The binder covers a patch of helices, strands and loops on the ATP-binding component of a bacterial leucine/isoleucine/valine ABC transporter. The patch includes a loop bearing glutamine, phenylalanine and proline side chains, with charged and aromatic residues on either side.

Target sequence: MATLLEISGLTSHYGRIQAVKGIDVTVQEGELVALVGANGAGKTTLLRCISGVQPVTSGSVKFAGEDITRMSPEGRVALGISQSPEGRQVFGPMSVEDNLRLGAYRRSGAAAIKADMDRIYEMFPILHKKRDLPAGTLSGGQQQMLAIGRALMARPRVLLLDEPSMGLAPLLVAEIFRTIVTLKEAGTTIFLVEQNANAALAIADRGYVLETGSVVLTDQGQALLANEKVKEAYLGL

Starting binder, a 78-residue minibinder: MSSKEDIYLWIEDVARRFELMLKYLADRRSKERVRKIFRKSVEFFAEKLNDPKLRKEFIERMDKEFKAFYEKKEKEKQ

Co-folded model of the target and the binder:
């Protein structure tokens, strides 16, 4: 397994507030890595630093051996970093199918794009059923499926998932995590940020526990689930 | 992170996605159709902002970005 994403000593600020305080994280190709922690622990800030929309104060972000720390967000997407954002951010007046197709905007090859869209529809049959409807008519869970599908249309080398279960009813949460498992089993490299530590660690190869801008624990996902400090602090046990 | 800082970061993320939407639609729809979709989409996202001043600021910003996008596109034809 080769290191695909390497974050070293990363710090970042919002004005005077240091949101991430020297973070080291790696993601190997084909790996599902979970980053868990309470709201405000720095999870979203870290994702924004990786995607290039949040400035890095110090440290580095490397992707496939290349230092991308100062690269534009557009350049990072071109390298294969794709994100399904928090809040779903689908274009409600556009059709479901147009929202998916937007994810492939940097691609050429109509046949390959159609084949990938067909695979998304197989994964999410409800999106196929509603493909001609405005995306705004979808439920929150269906909009989350669309956001993930749109991110996949870019054929990412790494998929960043930003709290994909947030705000969803329990049945839809279970469906989203089953989808993430399917993507992992198909070989997708995934960096999963979640407040739902139990569910995220249960499916992850490795995990990072983030507190107040710092990594405080890292281990295999199953080892973190068994960790007594994690159980008491983060799993509700 | 404060909720105010979170809101401004959200606005920046949304604005970047609108740029992608314009690039996608401009080659597939007339300017007038793109304007209609763009405007309704801006209203959709603006309703998520509780502060009327932020809502107005967001709408004004997005209107400027629409105009700038098509001005640049028209200059590239020259």
């Amino acid at each position: 397994m080769a290191t695909l994403l390497e974050i070293s000593g990363l710090t970042s600020h919002y004005g005077r507030i240091q949101a991430v305080k020297g973070i080291d994280v790696t993601v190997q190709e084909g790996e599902l890595v979970a980053l868990v922690g309470a709201n405000g622990a720095g999870k979203t800030t870290l994702l924004r630093c990786i995607s290039g929309v949040q400035p890095v104060t110090s440290g580095s972000v490397k992707f496939a051996g290349e230092d991308i720390t100062r690269m534009s967000p557009e350049g990072r997407v071109a390298l294969g970093i794709s994100q399904s954002p928090e809040g779903r951010q689908v274009f409600g007046p556009m059709s479901v199918e147009d929202n998916l197709r937007l994810g492939a905007y940097r691609r050429s090859g109509a046949a390959a794009i159609k084949a990938d869209m067909d695979r998304i529809y197989e994964m999410f049959p409800i999106l196929h059923k509603k493909r001609d409807l405005p995306a705004g008519t979808l439920s929150g869970g269906q909009q989350q499926m669309l956001a993930i599908g749109r991110a996949l249309m870019a054929r990412p080398r790494v998929l960043l998932l930003d709290e994909p279960s947030m705000g969803l009813a329990p049945l839809l949460v279970a469906e989203i995590f089953r989808t993430i498992v399917t993507l992992k089993e198909a070989g997708t490299t995934i960096f999963l940020v979640e407040q739902n530590a139990n569910a995220a660690l249960a499916i992850a190869d490795r995990g990072y526990v983030l507190e107040t801008g710092s990594v405080v624990l890292t281990d295999q996902g199953q080892a973190l689930l068994a960790n007594e400090k994690v159980k008491e602090a983060y799993l509700g046990l | 992170m404060s909720s105010k800082e979170d809101i401004y970061l959200w606005i920046e993320d949304v604005a970047r996605r609108f740029e992608l939407m314009l690039k996608y639609l401009a080659d597939r729809r007339s300017k007038e159709r793109v304007r209609k979709i763009f405007r309704k989409s801006v209203e959709f996202f603006a309703e998520k902002l509780n502060d009327p001043k932020l809502r107005k600021e967001f709408i004004e910003r997005m209107d400027k970005e629409f105009k700038a996008f098509y001005e640049k596109k028209e200059k590239e034809k020259q």

All structures and binding changes here are computational predictions, not measurements. The binder's first helix runs from target Y14 and R48, across Q89 and F91, to D98 and Y105, while its second helix lies against the target loop from Q89 to P93. Mutations always refer to the binder. Each trial is made on, and compared with, the best design so far, called the reference.

Trial 1 is D13E, which lengthens a first-helix aspartate that forms a salt bridge with target R48. Predicted affinity is higher, and this design becomes the reference. E13 keeps the bridge and also packs on target V53, probably thanks to its extra methylene. Nearby, binder E5 now lies against target Y14, and binder D6 engages Y14 and R48.

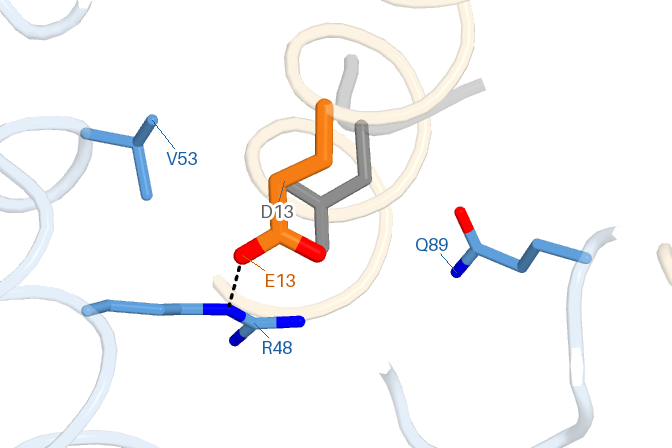
D13E beside target R48, V53 and Q89, with the old side chain gray, the new one orange and target residues blue. The close-ups each come from a single predicted structure, whose polar contacts are dashed; the description keeps to bonds found in a majority of the models.

In trial 2, F45T replaces a second-helix phenylalanine resting on target Q89 and F91. The result is lower predicted affinity. T45 makes no lasting contact, and binder R17 loses its packing on F91. Threonine is probably too short to cover the loop as the ring does.

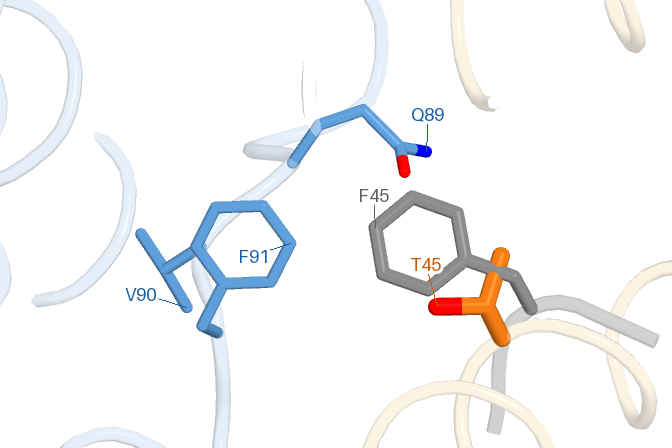
F45T with target Q89, V90 and F91.

Trial 3 tests R17Q. This first-helix arginine packs on target P85, Q89 and F91 and hydrogen-bonds to Q89, while sitting close to the like charge of target R150. Predicted affinity is lower. Q17 hydrogen-bonds to R150 and stays on F91, but gives up P85 and Q89, and binder E13 leaves V53. The arginine's reach seems to be worth more than relief from the repulsion.

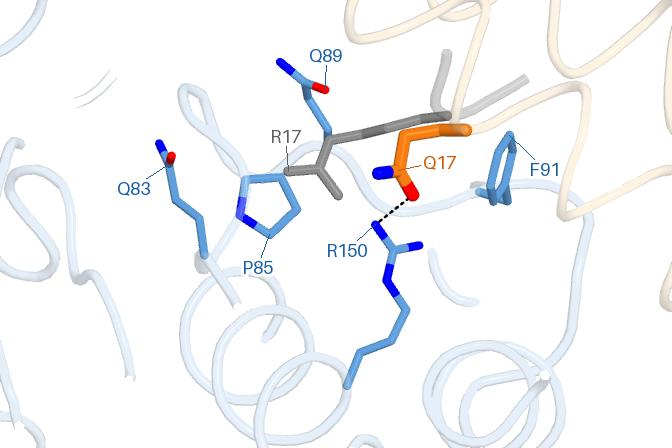
R17Q among target Q83, P85, Q89, F91 and R150.

Trial 4, L9G/R17F, changes the same arginine together with a first-helix leucine that lies on target Y14 and R48. Predicted affinity is about the same, so neither mutation is kept. G9 only grazes the target, while F17 packs on target Q89, F91 and R150 without the arginine's hydrogen bond. The two changes could each be neutral or could cancel out.

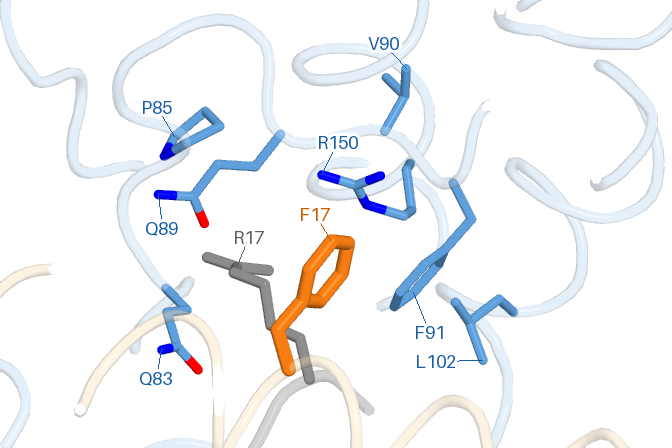
R17F with target P85, Q89, F91, R150 and their neighbors.

In trial 5, I37W enlarges a second-helix residue in light contact with target P93 and M94. Predicted affinity is much lower. The complex cannot be modelled with confidence, so no new contacts can be described, but there may be too little room for an indole ring.

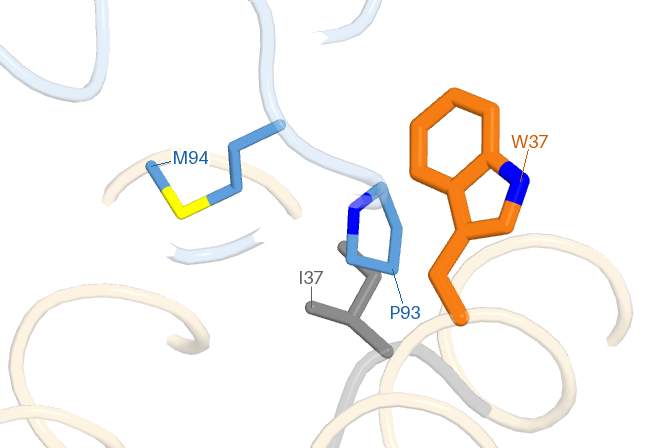
I37W near target P93 and M94.

Trial 6, Y70W, alters a third-helix tyrosine that has no stable contact with the target. Predicted affinity is essentially unchanged, and the reference stands. W70 also stays clear of the target, which likely explains why the swap matters so little.

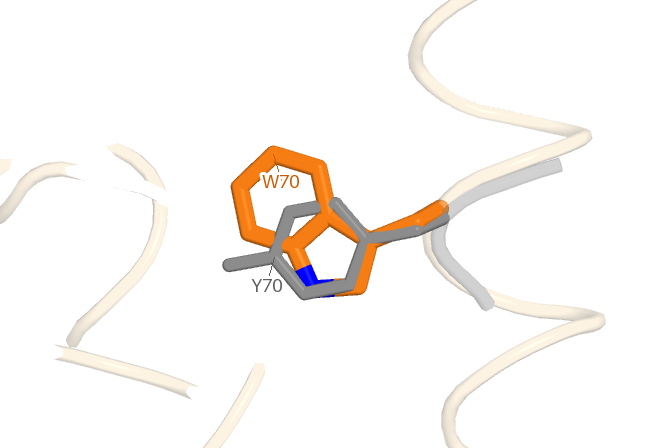
Y70W, with no target residue close enough to draw.

Trial 7 makes K48G in the second helix, where the lysine just brushes target G87. Predicted affinity is far lower. G48 has no lasting contact, and binder R17 comes off target F91. These small losses hardly explain the size of the drop; glycine may instead weaken the helix that presents binder F45.

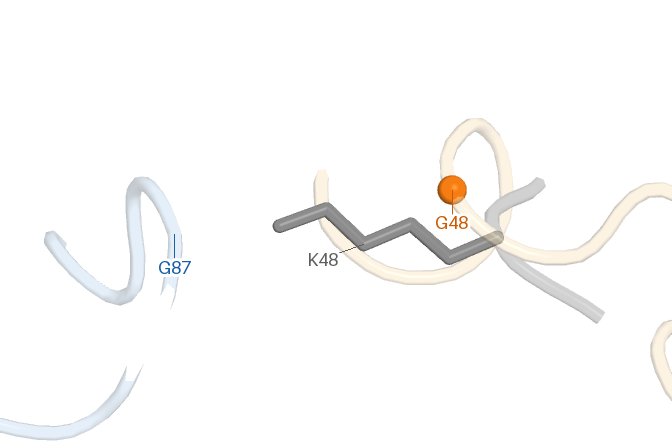
K48G near target G87.

Trial 8 is D6I. The aspartate, early in the first helix, packs on and hydrogen-bonds to target Y14 and forms a salt bridge with target R48. This design has much lower predicted affinity. I6 makes only glancing contact with R48. A plausible cause is that a hydrophobic group replaces a negative charge beside the arginine.

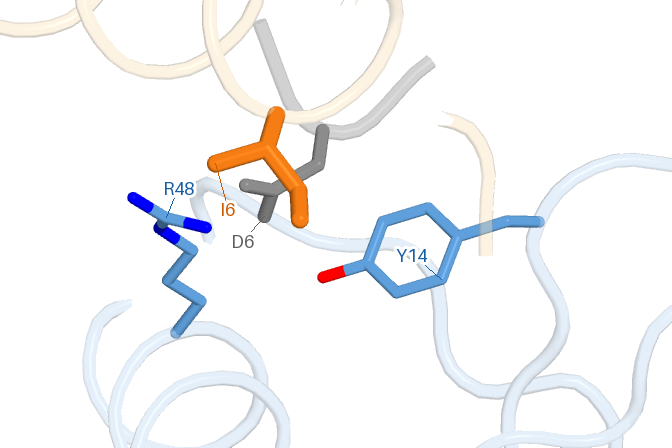
D6I beside target Y14 and R48.

Trial 9, D6Y/F45L, replaces that aspartate along with the phenylalanine on target Q89 and F91. Again predicted affinity is far lower, and no reliable binding arrangement emerges. Losing the charge and losing the ring could both contribute, in line with D6I and F45T, but their effects cannot be separated here.

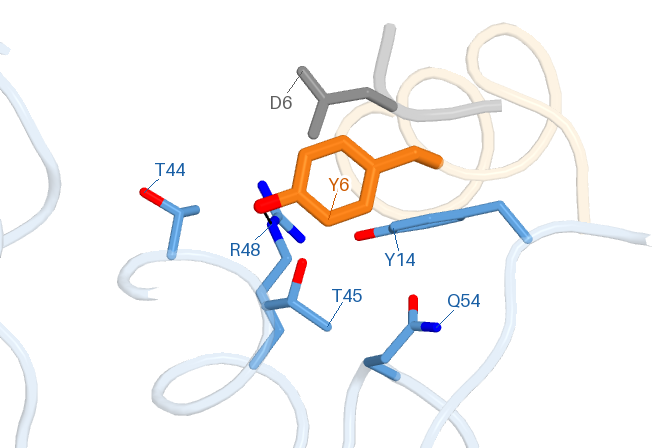
D6Y with target Y14, T44, T45, R48 and Q54.

With R17Y, trial 10 puts a tyrosine in place of the arginine spanning target P85, Q89 and F91. Predicted affinity comes out lower. Y17 packs on those same residues and on target R150, but lacks the hydrogen bond to Q89, and binder Y24 loses its packing on target D98. Covering the surface appears to be only part of the arginine's role.

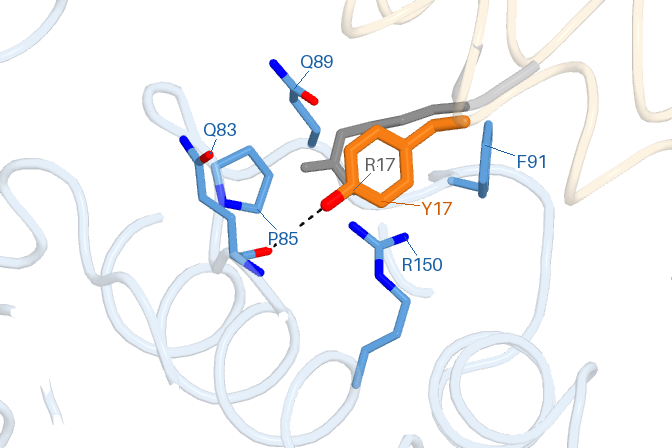
R17Y among target Q83, P85, Q89, F91 and R150.

Trial 11 tries R17N, a short amide in place of the arginine that both packs on and hydrogen-bonds to target Q89. Predicted affinity is lower than the reference's. N17 retains that hydrogen bond and the F91 contact, but no longer packs on P85 or Q89, and binder E13 leaves target V53. Together with R17Q and R17Y, this suggests that the site favors length and hydrogen bonding in one side chain.

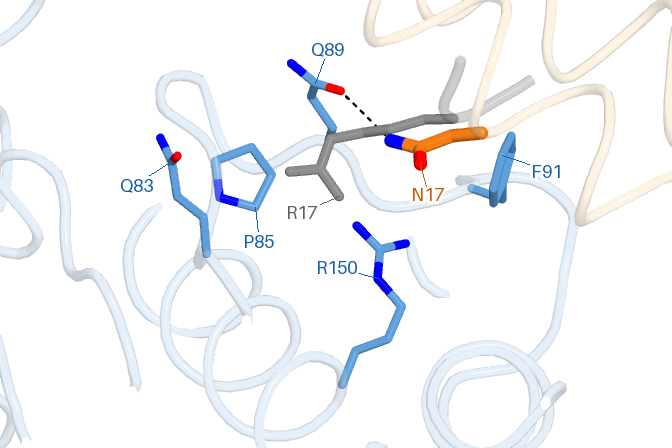
R17N among target Q83, P85, Q89, F91 and R150.

In trial 12, S41W changes a second-helix serine lying against target P93. A much lower predicted affinity follows, with no dependable model of the complex. The helix probably passes too close to the loop here to admit tryptophan.

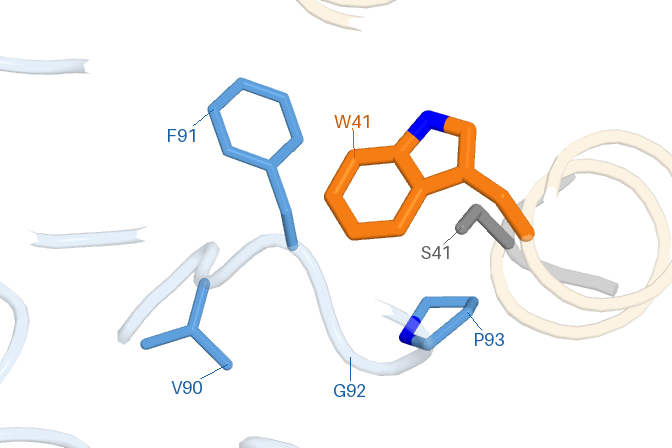
S41W beside target V90, F91, G92 and P93.

Trial 13, K23F, replaces a first-helix lysine that packs on target Y105. Predicted affinity is far lower. F23 makes no stable contact, and farther along the helix binder L9 loses target R48 and binder R17 loses its packing on target Q89. The rigid ring may be unable to lie along Y105 as a flexible chain can, unsettling the helix's fit.

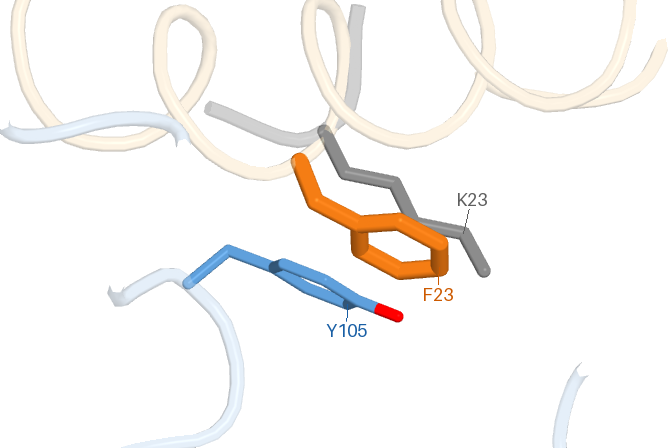
K23F near target Y105.

Trial 14 pairs two first-helix mutations, V14S/K23M. The valine sits lightly against target Q89, and the lysine rests on target Y105. For the pair, predicted affinity is lower. S14 and M23 keep similar contacts, but binder R17 stops packing on target Q89 and F91. The valine may help position R17, or the lysine's charge may matter; the trial does not distinguish these.

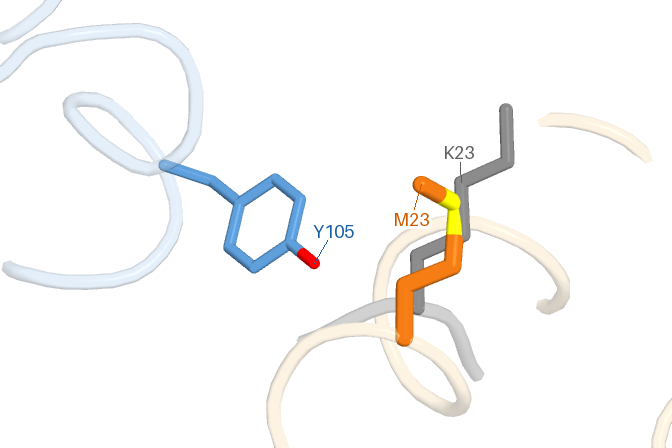
K23M near target Y105.

Trial 15, R17Q/M21L, changes the arginine on target P85, Q89 and F91 and a methionine one turn along that also touches F91. Predicted affinity is much lower. Q17 hydrogen-bonds to target Q89 and R150, and L21 packs on F91 and M94. However, binder E13 loses both its R48 salt bridge and V53, and binder L25 leaves M94. The drop exceeds that of R17Q alone, so the branched leucine probably adds a cost in this setting, perhaps by shifting the helix.

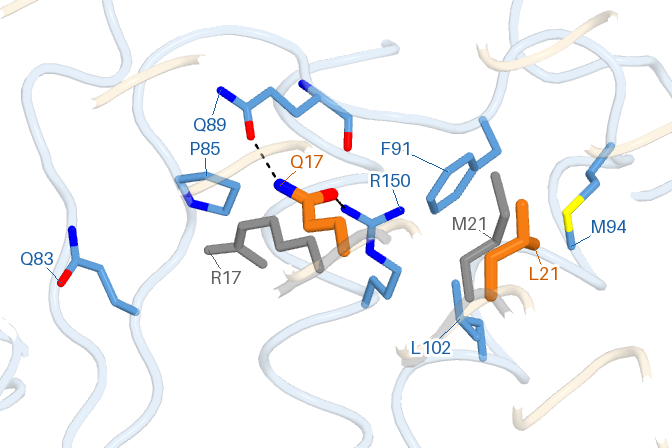
R17Q/M21L with target Q89, F91, M94, R150 and their neighbors.

Trial 16 is D6E/R16F. In the reference, the aspartate engages target Y14 and R48, and the first-helix arginine forms a salt bridge with target E74. Predicted affinity is higher, and both mutations are carried forward. E6 keeps the negative charge but only grazes Y14 and R48, while F16 packs on target P73, E74 and V77. Binder K23 now pairs with E74, and binder E13 and R17 gain hydrogen bonds to target Q89 and the Q83 backbone, respectively. The ring's new packing is a plausible source of the gain, although neither mutation is tested alone.

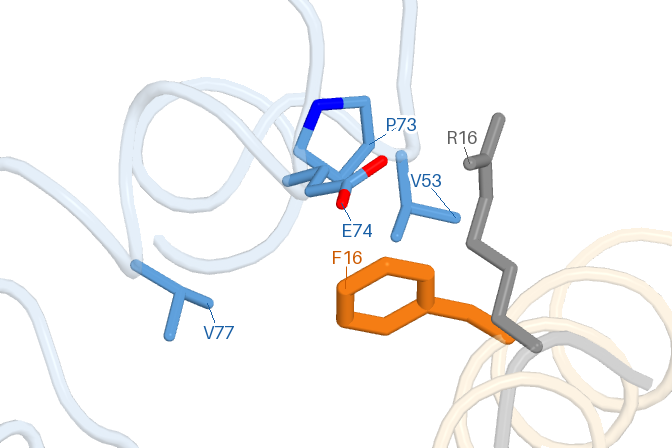
R16F with target V53, P73, E74 and V77.

Trial 17 applies L9G to this reference, in which the leucine lies on target Y14, R48 and Q54. Predicted affinity is higher, and the mutation is kept. G9 has little contact of its own, but binder E13 gains a hydrogen bond to target Q83, F16 reaches target V53, and M21 reaches target L102. Removing the side chain may let the helix settle more snugly. In trial 4, R17F may have masked such a benefit, though the reference was different then.

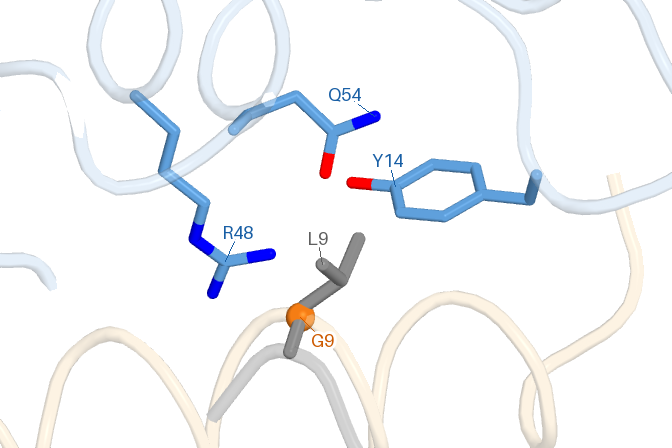
L9G near target Y14, R48 and Q54.

The best design overall is D6E/L9G/D13E/R16F, with a confidently modelled interface and much higher predicted affinity than the starting binder.

Final binder: MSSKEEIYGWIEEVAFRFELMLKYLADRRSKERVRKIFRKSVEFFAEKLNDPKLRKEFIERMDKEFKAFYEKKEKEKQ

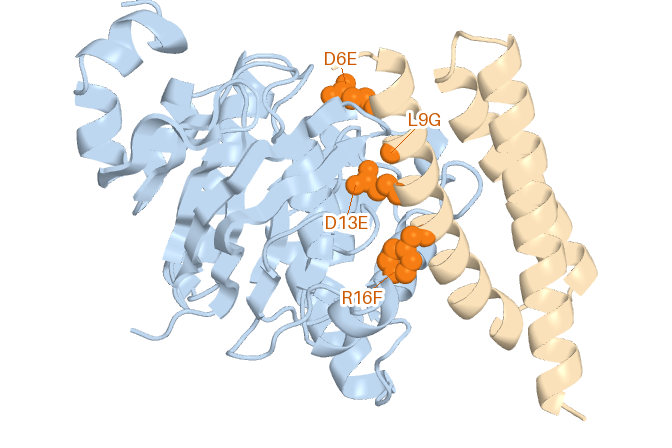
The final complex, with the target pale blue, the binder pale orange and the side chains that differ from the start as orange spheres.

On this target, the predictions favor a first helix with acidic residues toward target R48: glutamate at binder position 13, and aspartate or glutamate at 6. They favor arginine at 17 to span target Q83, P85 and Q89, despite nearby R150, and lysine at 23 beside target E74 and Y105. Phenylalanine suits position 45 on the Q89–F91 loop and, alongside E6, position 16 over target V53, P73 and V77. In that combination, glycine is preferred to leucine at 9. Binder M21 covers target F91 and L102, and binder Y24 and R29 engage target D98, although those two positions are never varied.

The predictions argue against tryptophan at 37 or 41, where the second helix meets target P93, and against isoleucine at 6, an amide or tyrosine at 17, phenylalanine at 23, threonine at 45 and glycine at 48. The favored designs keep their charged and hydrogen-bonding partners and add bulk only where the target appears to have room.